# Designing a nanobody against the copper chaperone PCu(A)C

The target was the copper chaperone PCu(A)C from Aurantimonadaceae.

Target sequence: MFGRIAPLLATTATLLAQSSIGLSAGTQEPQRSAEVVVEHADLIISSNSDDPSLEGYLVIWNGTDQSTSITDMRSSAFEEITFVQTVKTKGEARVVVQETLSIPAHSELLMRPGGVFLSIDPGKLALRVGEQVSLEILYANGTSAEVAAMIKPDGAALEDHHHGMPQTGRP

Starting nanobody (numbered sequentially, like the target): QVQLVESGGGLVQAGDSLRLSCAASGRTSRILQMGWFRQAPGKERERVASILIISGYTDYADSVKGRFTISRDNAKRTLYLQMNTLKPEDTAVYYCAAWNLNGYDYWGQGTQVTVSS

Predicted structure:
Amino acid sequence: MFGRIAPLLATTATLLAQSSIGLSAGTQEPQRSAEVVVEHADLIISSNSDDPSLEGYLVIWNGTDQSTSITDMRSSAFEEITFVQTVKTKGEARVVVQETLSIPAHSELLMRPGGVFLSIDPGKLALRVGEQVSLEILYANGTSAEVAAMIKPDGAALEDHHHGMPQTGRP
Amino acid sequence: QVQLVESGGGLVQAGDSLRLSCAASGRTSRILQMGWFRQAPGKERERVASILIISGYTDYADSVKGRFTISRDNAKRTLYLQMNTLKPEDTAVYYCAAWNLNGYDYWGQGTQVTVSS
Repeated sequence: MFGRIAPLLATTATLLAQSSIGLSAGTQEPQRSAEVVVEHADLIISSNSDDPSLEGYLVIWNGTDQSTSITDMRSSAFEEITFVQTVKTKGEARVVVQETLSIPAHSELLMRPGGVFLSIDPGKLALRVGEQVSLEILYANGTSAEVAAMIKPDGAALEDHHHGMPQTGRP
Repeated sequence: QVQLVESGGGLVQAGDSLRLSCAASGRTSRILQMGWFRQAPGKERERVASILIISGYTDYADSVKGRFTISRDNAKRTLYLQMNTLKPEDTAVYYCAAWNLNGYDYWGQGTQVTVSS
């Protein structure tokens, strides 16, 4: 007579083994939000204590069915935040001002020095590496988001999604 | 409001190395990018290399890629150009430049680099 205990044990063990960490890590796809969300925010501060300045690098996901635009960004910690883009003209890479930043439907805005980023005038505020600052992001549809951004030293590695950059234990 | 002073130029032989420095002073808070330019006698000034000051993102002219390296020390407000494997066609006055978001450029006095064959 077949016991019912053996089928239950075999089924349970098989399911746990099939969800092993190695397979789950290689096949798991993160569920991206169906909303507009800020997934990461870093500020890089200059080493020059006399005239400090910052650059901002955000990762923003637009999970909606509509294109969106960032029309402004503000912080009580800063005098001015300007959207900029690195463009290449006649073999020269230059940084130019952008009035708005567009994010297509189901797309990510990944800010990078060679692309889009924030130029920040902190005014007179004394900021330190490791502090957090609140940023307010205004969207064209009239909504806004507030996010905490971490201040990092110049030369720090930036957040990167599925990029071919090395991620070994090197500095 | 920003002053740039180059140093490190000189006379060298082909294949030699040379390191240029550019000291920046004054109000530098809105300087986003710096670079090295050069002008040979009777020629137009051309870009050699540029760097975003905070991030360190670099861009090079094709003629110097793999031979020249731009870098900066933000704490010292100093820009560098390491020039390796120098060629006679690298002979020029080398200028340090800086620019802000308003499109206002600042220039140094230049330093002469002469590469003999």

All structures and effects of sequence changes were inferred from computer predictions, not measured.

1. Ser29Ala changed a CDR1 serine that rested against target Asp51. Honestly, the mutant looked like a wash in the prediction, and it was not kept. Alanine still touched Asp51 and made a backbone hydrogen bond to target Ser53, so the hydroxyl seemed dispensable.

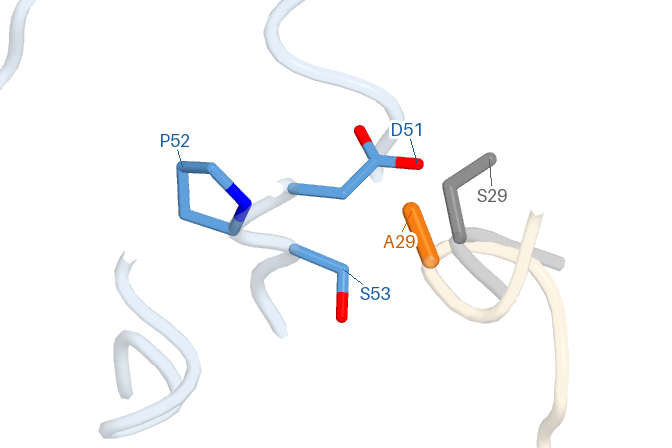
Ser29Ala near target Asp51 and Ser53, with the old side chain gray, the new one orange and target residues blue. Dashes in these pictures mark polar contacts in a single prediction; the text follows the consensus of the predictions, so the two can differ.

2. Leu101Thr replaced a CDR3 leucine lying against target Thr82 and Ser119. With it applied, predicted binding was sharply reduced, and the starting design stayed. No reliable binding arrangement emerged. Perhaps this interface could not spare the leucine's reach.

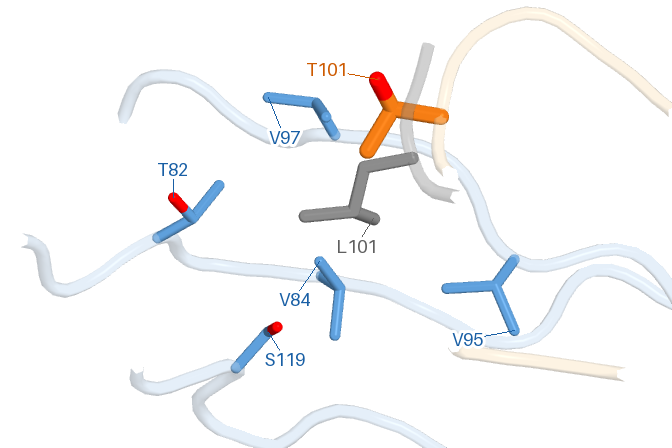
Leu101Thr near target Thr82, Val84 and Ser119.

3. Thr28Ile/Ser50Pro/Leu52His altered a CDR1 residue whose backbone hydrogen-bonded to target Asp51, a CDR2 serine grazing target Ala93, and a CDR2 leucine against target Pro113 and Phe117. Basically, the trio pushed predicted binding far downward and was dropped. The complex could not be modelled convincingly. Proline may have distorted the backbone, or polar histidine may have suited the greasy patch poorly.

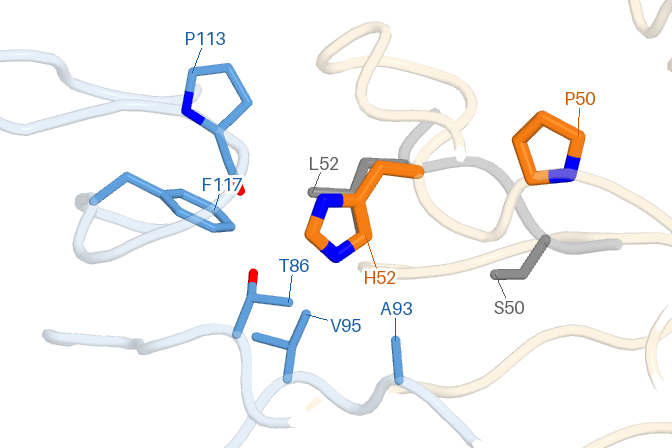
Leu52His and Ser50Pro near target Ala93, Pro113 and Phe117.

4. Ile54Ala/Trp99Phe/Asn100Asp changed a CDR2 isoleucine touching target Ile44, Ser53, Leu54 and Glu55, a CDR3 tryptophan against target Arg94, and a neighbor with no lasting contact. Note: this mutant was expected to strengthen the complex greatly, and it became the best design so far. Ala54 touched target Ile44, Ile45 and Glu55, and its backbone hydrogen-bonded to Glu55 and the Gly155 backbone. Phe99 stayed on Arg94, Asp100 remained uninvolved, and binder Arg27 gained salt bridges to target Glu79 and Asp121. The small alanine plausibly let CDR2 settle closer, though its effect was not isolated.

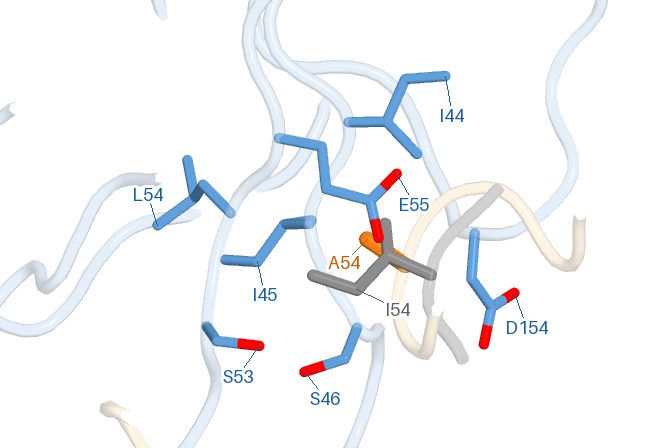
Ile54Ala near target Ile44, Ile45 and Glu55.

5. Leu101Thr came up again, with the leucine still against target Thr82 and Ser119. As a variant of the best design so far, it was a stronger predicted binder and was carried forward. Threonine touched only Thr82, so contacts did not explain the gain. The reversal from mutant 2 suggested that the intervening replacements had changed what this position needed.

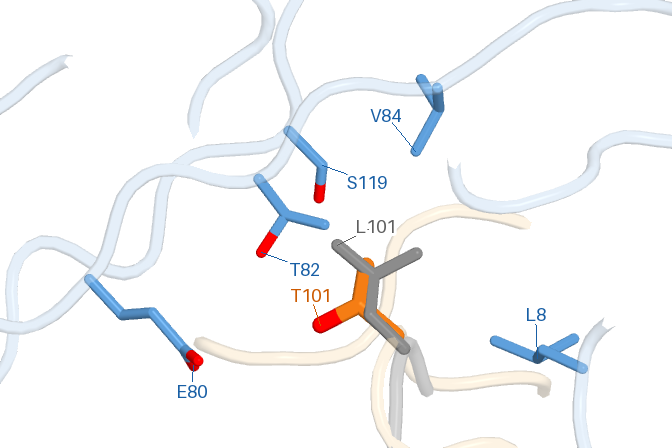
Leu101Thr near target Thr82 and Ser119, with the old binder overlaid on the new pose.

6. Ser29Ala/Leu32Ile/Ile53Leu involved a serine now hydrogen-bonded to target Asp51 and Asp121, a CDR1 leucine touching target Glu55, Val84, Val95, Phe117 and Ser119, and a CDR2 residue whose backbone bonded to Glu55. Honestly, the modelled mutant looked like an improvement, and it became the best design so far. Ala29 and Leu53 kept their backbone bonds, although the bond to Asp121 went. Ile32 touched just the hydrophobic Val84, Val95 and Phe117, while binder Arg30 gained contact with target Glu80, and Gln33 with Val95. Isoleucine may have fitted that patch more neatly, but the credit was shared.

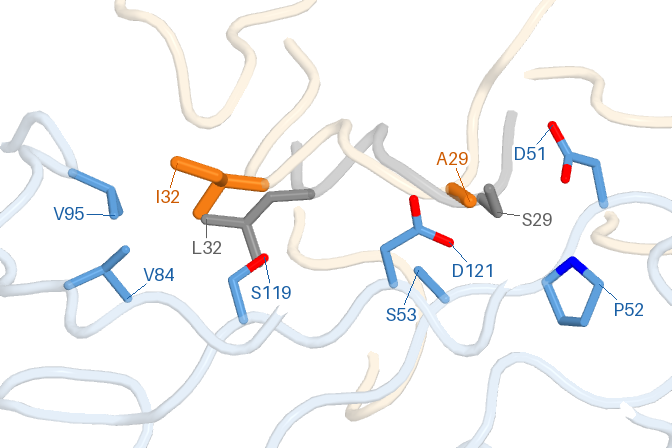
Leu32Ile and Ser29Ala near target Asp51, Val84 and Val95.

7. Thr28Val/Arg30Asp/Leu52Ile replaced a threonine hydrogen-bonded to target Asp51, an arginine salt-bridged to target Glu79, Glu80 and Asp121, and the leucine on target Glu55, Pro113 and Phe117. With these applied, binding was predicted to be greatly reduced, and the mutant was set aside. It had no dependable placement on the target. A negative charge facing an acidic cluster was the obvious suspect, though valine also lacked threonine's hydroxyl.

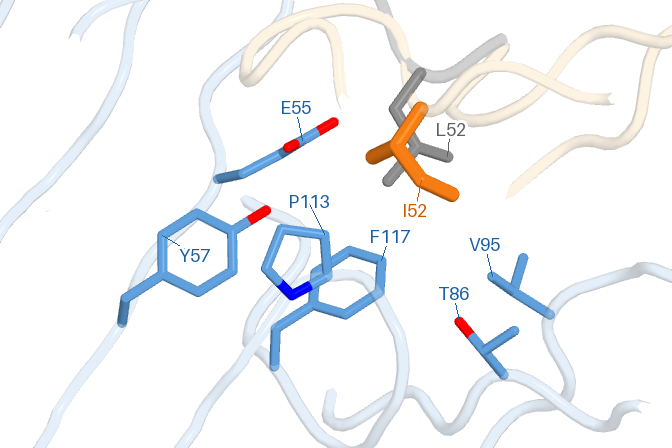
Leu52Ile near target Glu55, Pro113 and Phe117.

8. Ala54Val/Ser55Gly/Tyr57Phe changed three CDR2 residues: the alanine nestled by target Ile44 through Ser46, a serine hydrogen-bonded to target Glu55, and a tyrosine on target Pro113 and Gly114. Basically, they pushed computed binding downward and were not kept. The nanobody shifted, putting Val54 against Glu55, Pro113 and Phe117, and Phe57 against target Thr86, Lys88 and Gly114. Gly55 only brushed Pro113. Extra bulk at 54 and the missing serine hydroxyl may both have loosened the hold on Glu55.

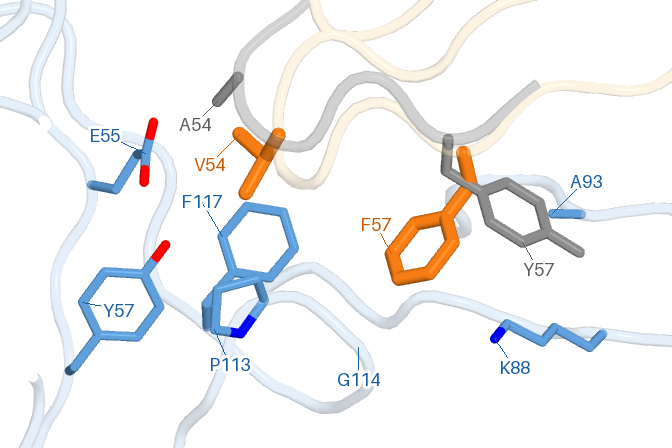
Ala54Val and Tyr57Phe near target Glu55, Lys88 and Pro113, with the old binder overlaid on the new pose.

9. Leu53His changed a residue that bonded to target Glu55 through its backbone. Note: it was expected to leave the complex about unchanged, and leucine stayed. Histidine kept that bond, which probably explained the tolerance. Binder Ala54 lost contact with target Ile44 through Ser46, perhaps offset by new contacts such as a salt bridge from framework Arg72 to target Asp154.

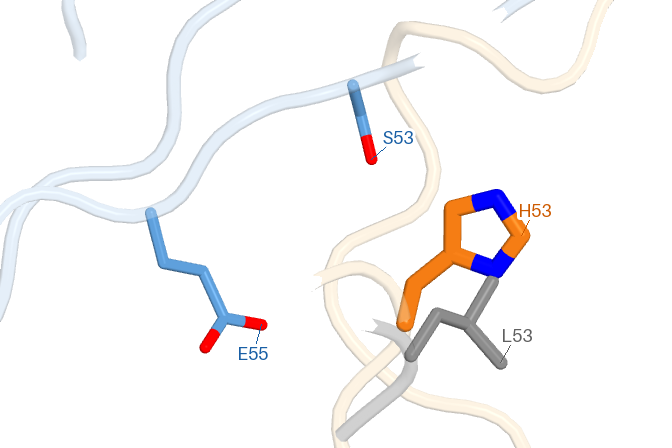
Leu53His near target Ser53 and Glu55.

10. Gly26Pro/Tyr57Arg/Thr101Phe replaced a CDR1 glycine skimming target Asp51, the tyrosine on target Pro113 and Gly114, and the threonine on target Thr82. As a variant of the best design so far, it was a weaker predicted binder and was dropped. Pro26 made no lasting contact, and Arg57 kept only Pro113. Phe101 spread across target Glu80, Thr82 and Ser119 through Asp121, while binder Arg27 lost its salt bridge to Asp121. The ring may have crowded CDR1's charge pairs, or proline may have bent that loop.

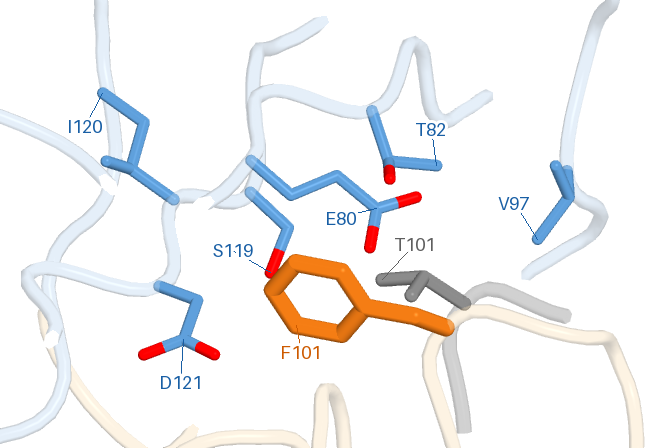
Thr101Phe near target Glu80, Thr82 and Asp121.

11. Ile32Met/Leu53Asn/Ser55Arg altered the isoleucine on target Val84, Val95 and Phe117, plus two residues hydrogen-bonded to target Glu55. Honestly, this mutant looked like a step backward in the model, and it was not kept. Met32 touched target Val95 and Val97, Asn53 bonded to the target's Pro113 backbone, and Arg55 stretched to target Ile44, Tyr57 and Ala156. These new contacts apparently did not make up for the lost bonds to Glu55 and the altered hydrophobic fit.

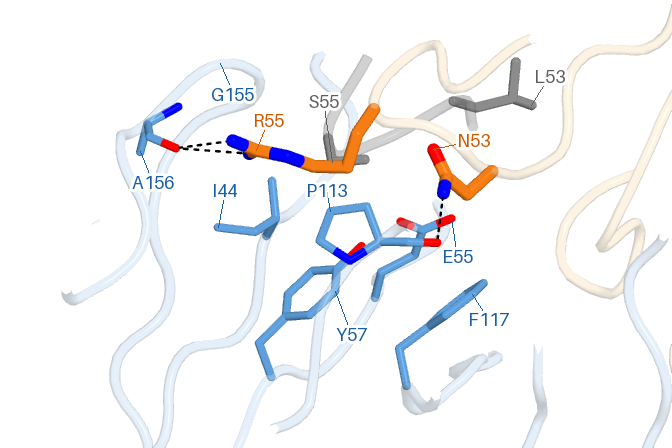
Ser55Arg and Leu53Asn near target Glu55, Pro113 and Ala156.

12. Arg27Tyr/Arg30Met/Ala54Met replaced both CDR1 arginines, which together paired with target Asp51, Glu79, Glu80 and Asp121, and the alanine beside target Ile44 and Glu55. With these applied, predicted binding was drastically reduced, and the mutant was discarded. No trustworthy complex emerged. Neutral side chains could not form the salt bridges, and methionine was probably too large for the alanine's niche.

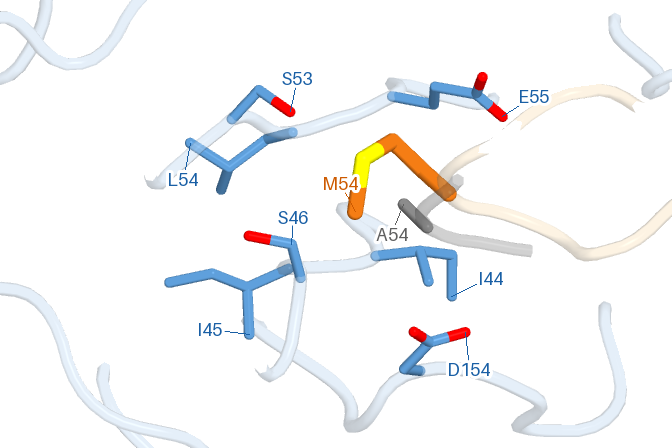
Ala54Met near target Ile44, Ser46 and Glu55.

13. Ser55Arg/Asp59Arg/Phe99Tyr changed the serine bonded to target Glu55, a CDR2 aspartate just reaching target Ala93, and the phenylalanine on target Arg94. Basically, this sent predicted binding steeply downward, so it was not kept. The nanobody's position was left uncertain. Arg55 had also featured in the weaker mutant 11, and Arg59 may have been repelled by target Lys88, which Asp59 had paired with in the starting design.

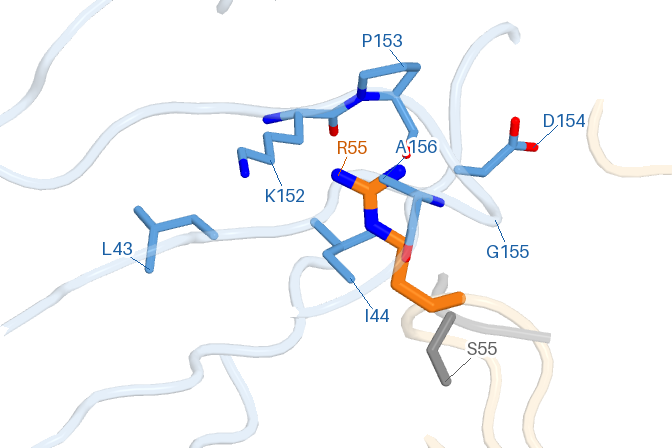
Ser55Arg near target Ile44, Asp154 and Gly155, with the mutant overlaid on the earlier pose.

14. Ile32Leu/Leu52Ile/Ala54Val reshaped residues lying against target Val84, Val95 and Phe117 (Ile32), Glu55, Pro113 and Phe117 (Leu52), and Ile44 through Ser46 (Ala54). Note: the mutant was expected to weaken the complex severely, and it was dropped. The nanobody slid, moving Ile52 onto target Ala93 through Val95 and Val54 onto Glu55, Pro113 and Phe117, while Leu32 lost Phe117. Every replacement was hydrophobic, so shape was the likely problem.

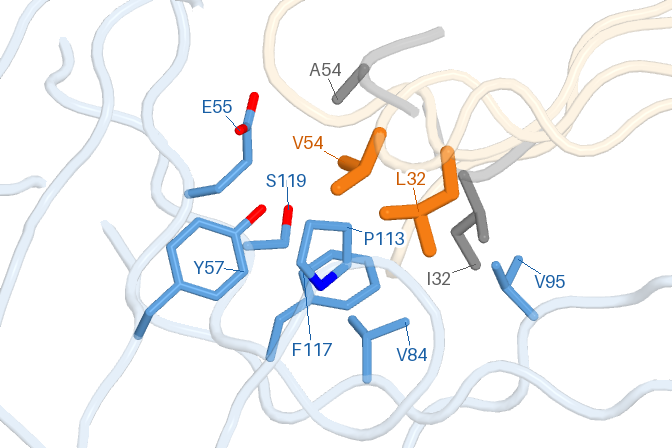
Ala54Val and Ile32Leu near target Glu55, Val95 and Phe117, with the old binder overlaid on the new pose.

15. Ala29Ser/Leu52Ile/Ala54Val paired the same two CDR2 replacements with a change to the alanine whose backbone bonded to target Asp51. As a variant of the best design so far, it was a weaker predicted binder and was not kept. Ser29 regained its bond to target Asp121, but Ile52 lost target Pro113, and Val54 lacked alanine's bond to target Gly155. The milder decline than in mutant 14 hinted that Ile32 helped, although position 29 differed too.

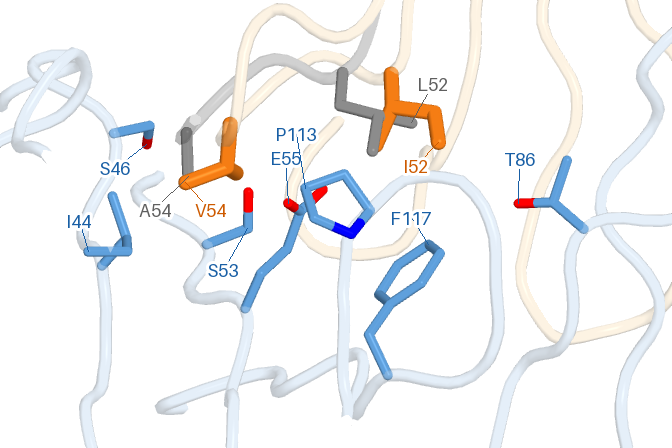
Ala54Val and Leu52Ile near target Ile44, Glu55 and Phe117.

The best design overall was mutant 6, carrying Ser29Ala/Leu32Ile/Ile53Leu/Ile54Ala/Trp99Phe/Asn100Asp/Leu101Thr. It was predicted to bind far better than the start, with a confidently modelled interface.

Final sequence: QVQLVESGGGLVQAGDSLRLSCAASGRTARIIQMGWFRQAPGKERERVASILLASGYTDYADSVKGRFTISRDNAKRTLYLQMNTLKPEDTAVYYCAAFDTNGYDYWGQGTQVTVSS

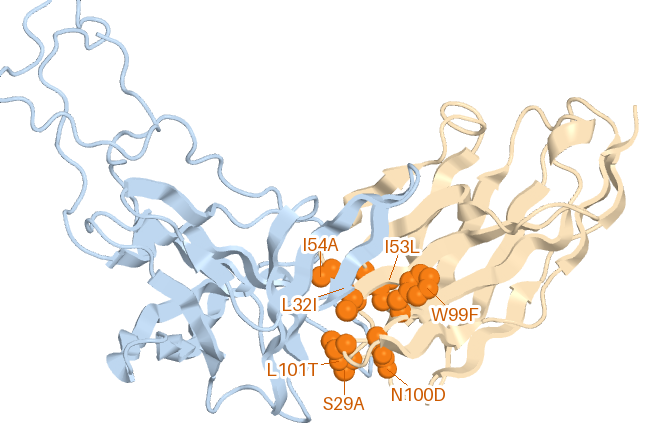
The final complex, with the target pale blue, the binder pale orange and side chains that differ from the start as orange spheres.

The predictions favored positive charge in CDR1, with Arg27 and Arg30 facing the target's Asp51, Glu79, Glu80 and Asp121, and Thr28 hydrogen-bonding to Asp51. They favored hydrophobic Ile32 and Leu52 over the target's Val84, Val95, Pro113 and Phe117. Near target Glu55, they favored a tiny Ala54, backbone hydrogen bonds and the hydroxyl of Ser55. Binder Tyr57 covered target Pro113 and Gly114, Phe99 and Asp105 met target Arg94, and a compact Thr101 suited target Thr82 only once positions 54, 99 and 100 had changed. Binder positions 29 and 53 tolerated the single swaps tried.

The predictions argued against removing the CDR1 arginines, enlarging position 54, replacing Leu52 or putting arginine at 55, though each was tested only alongside other replacements. Overall, they favored matched charges and snug shapes over bigger side chains that simply touched more of the target.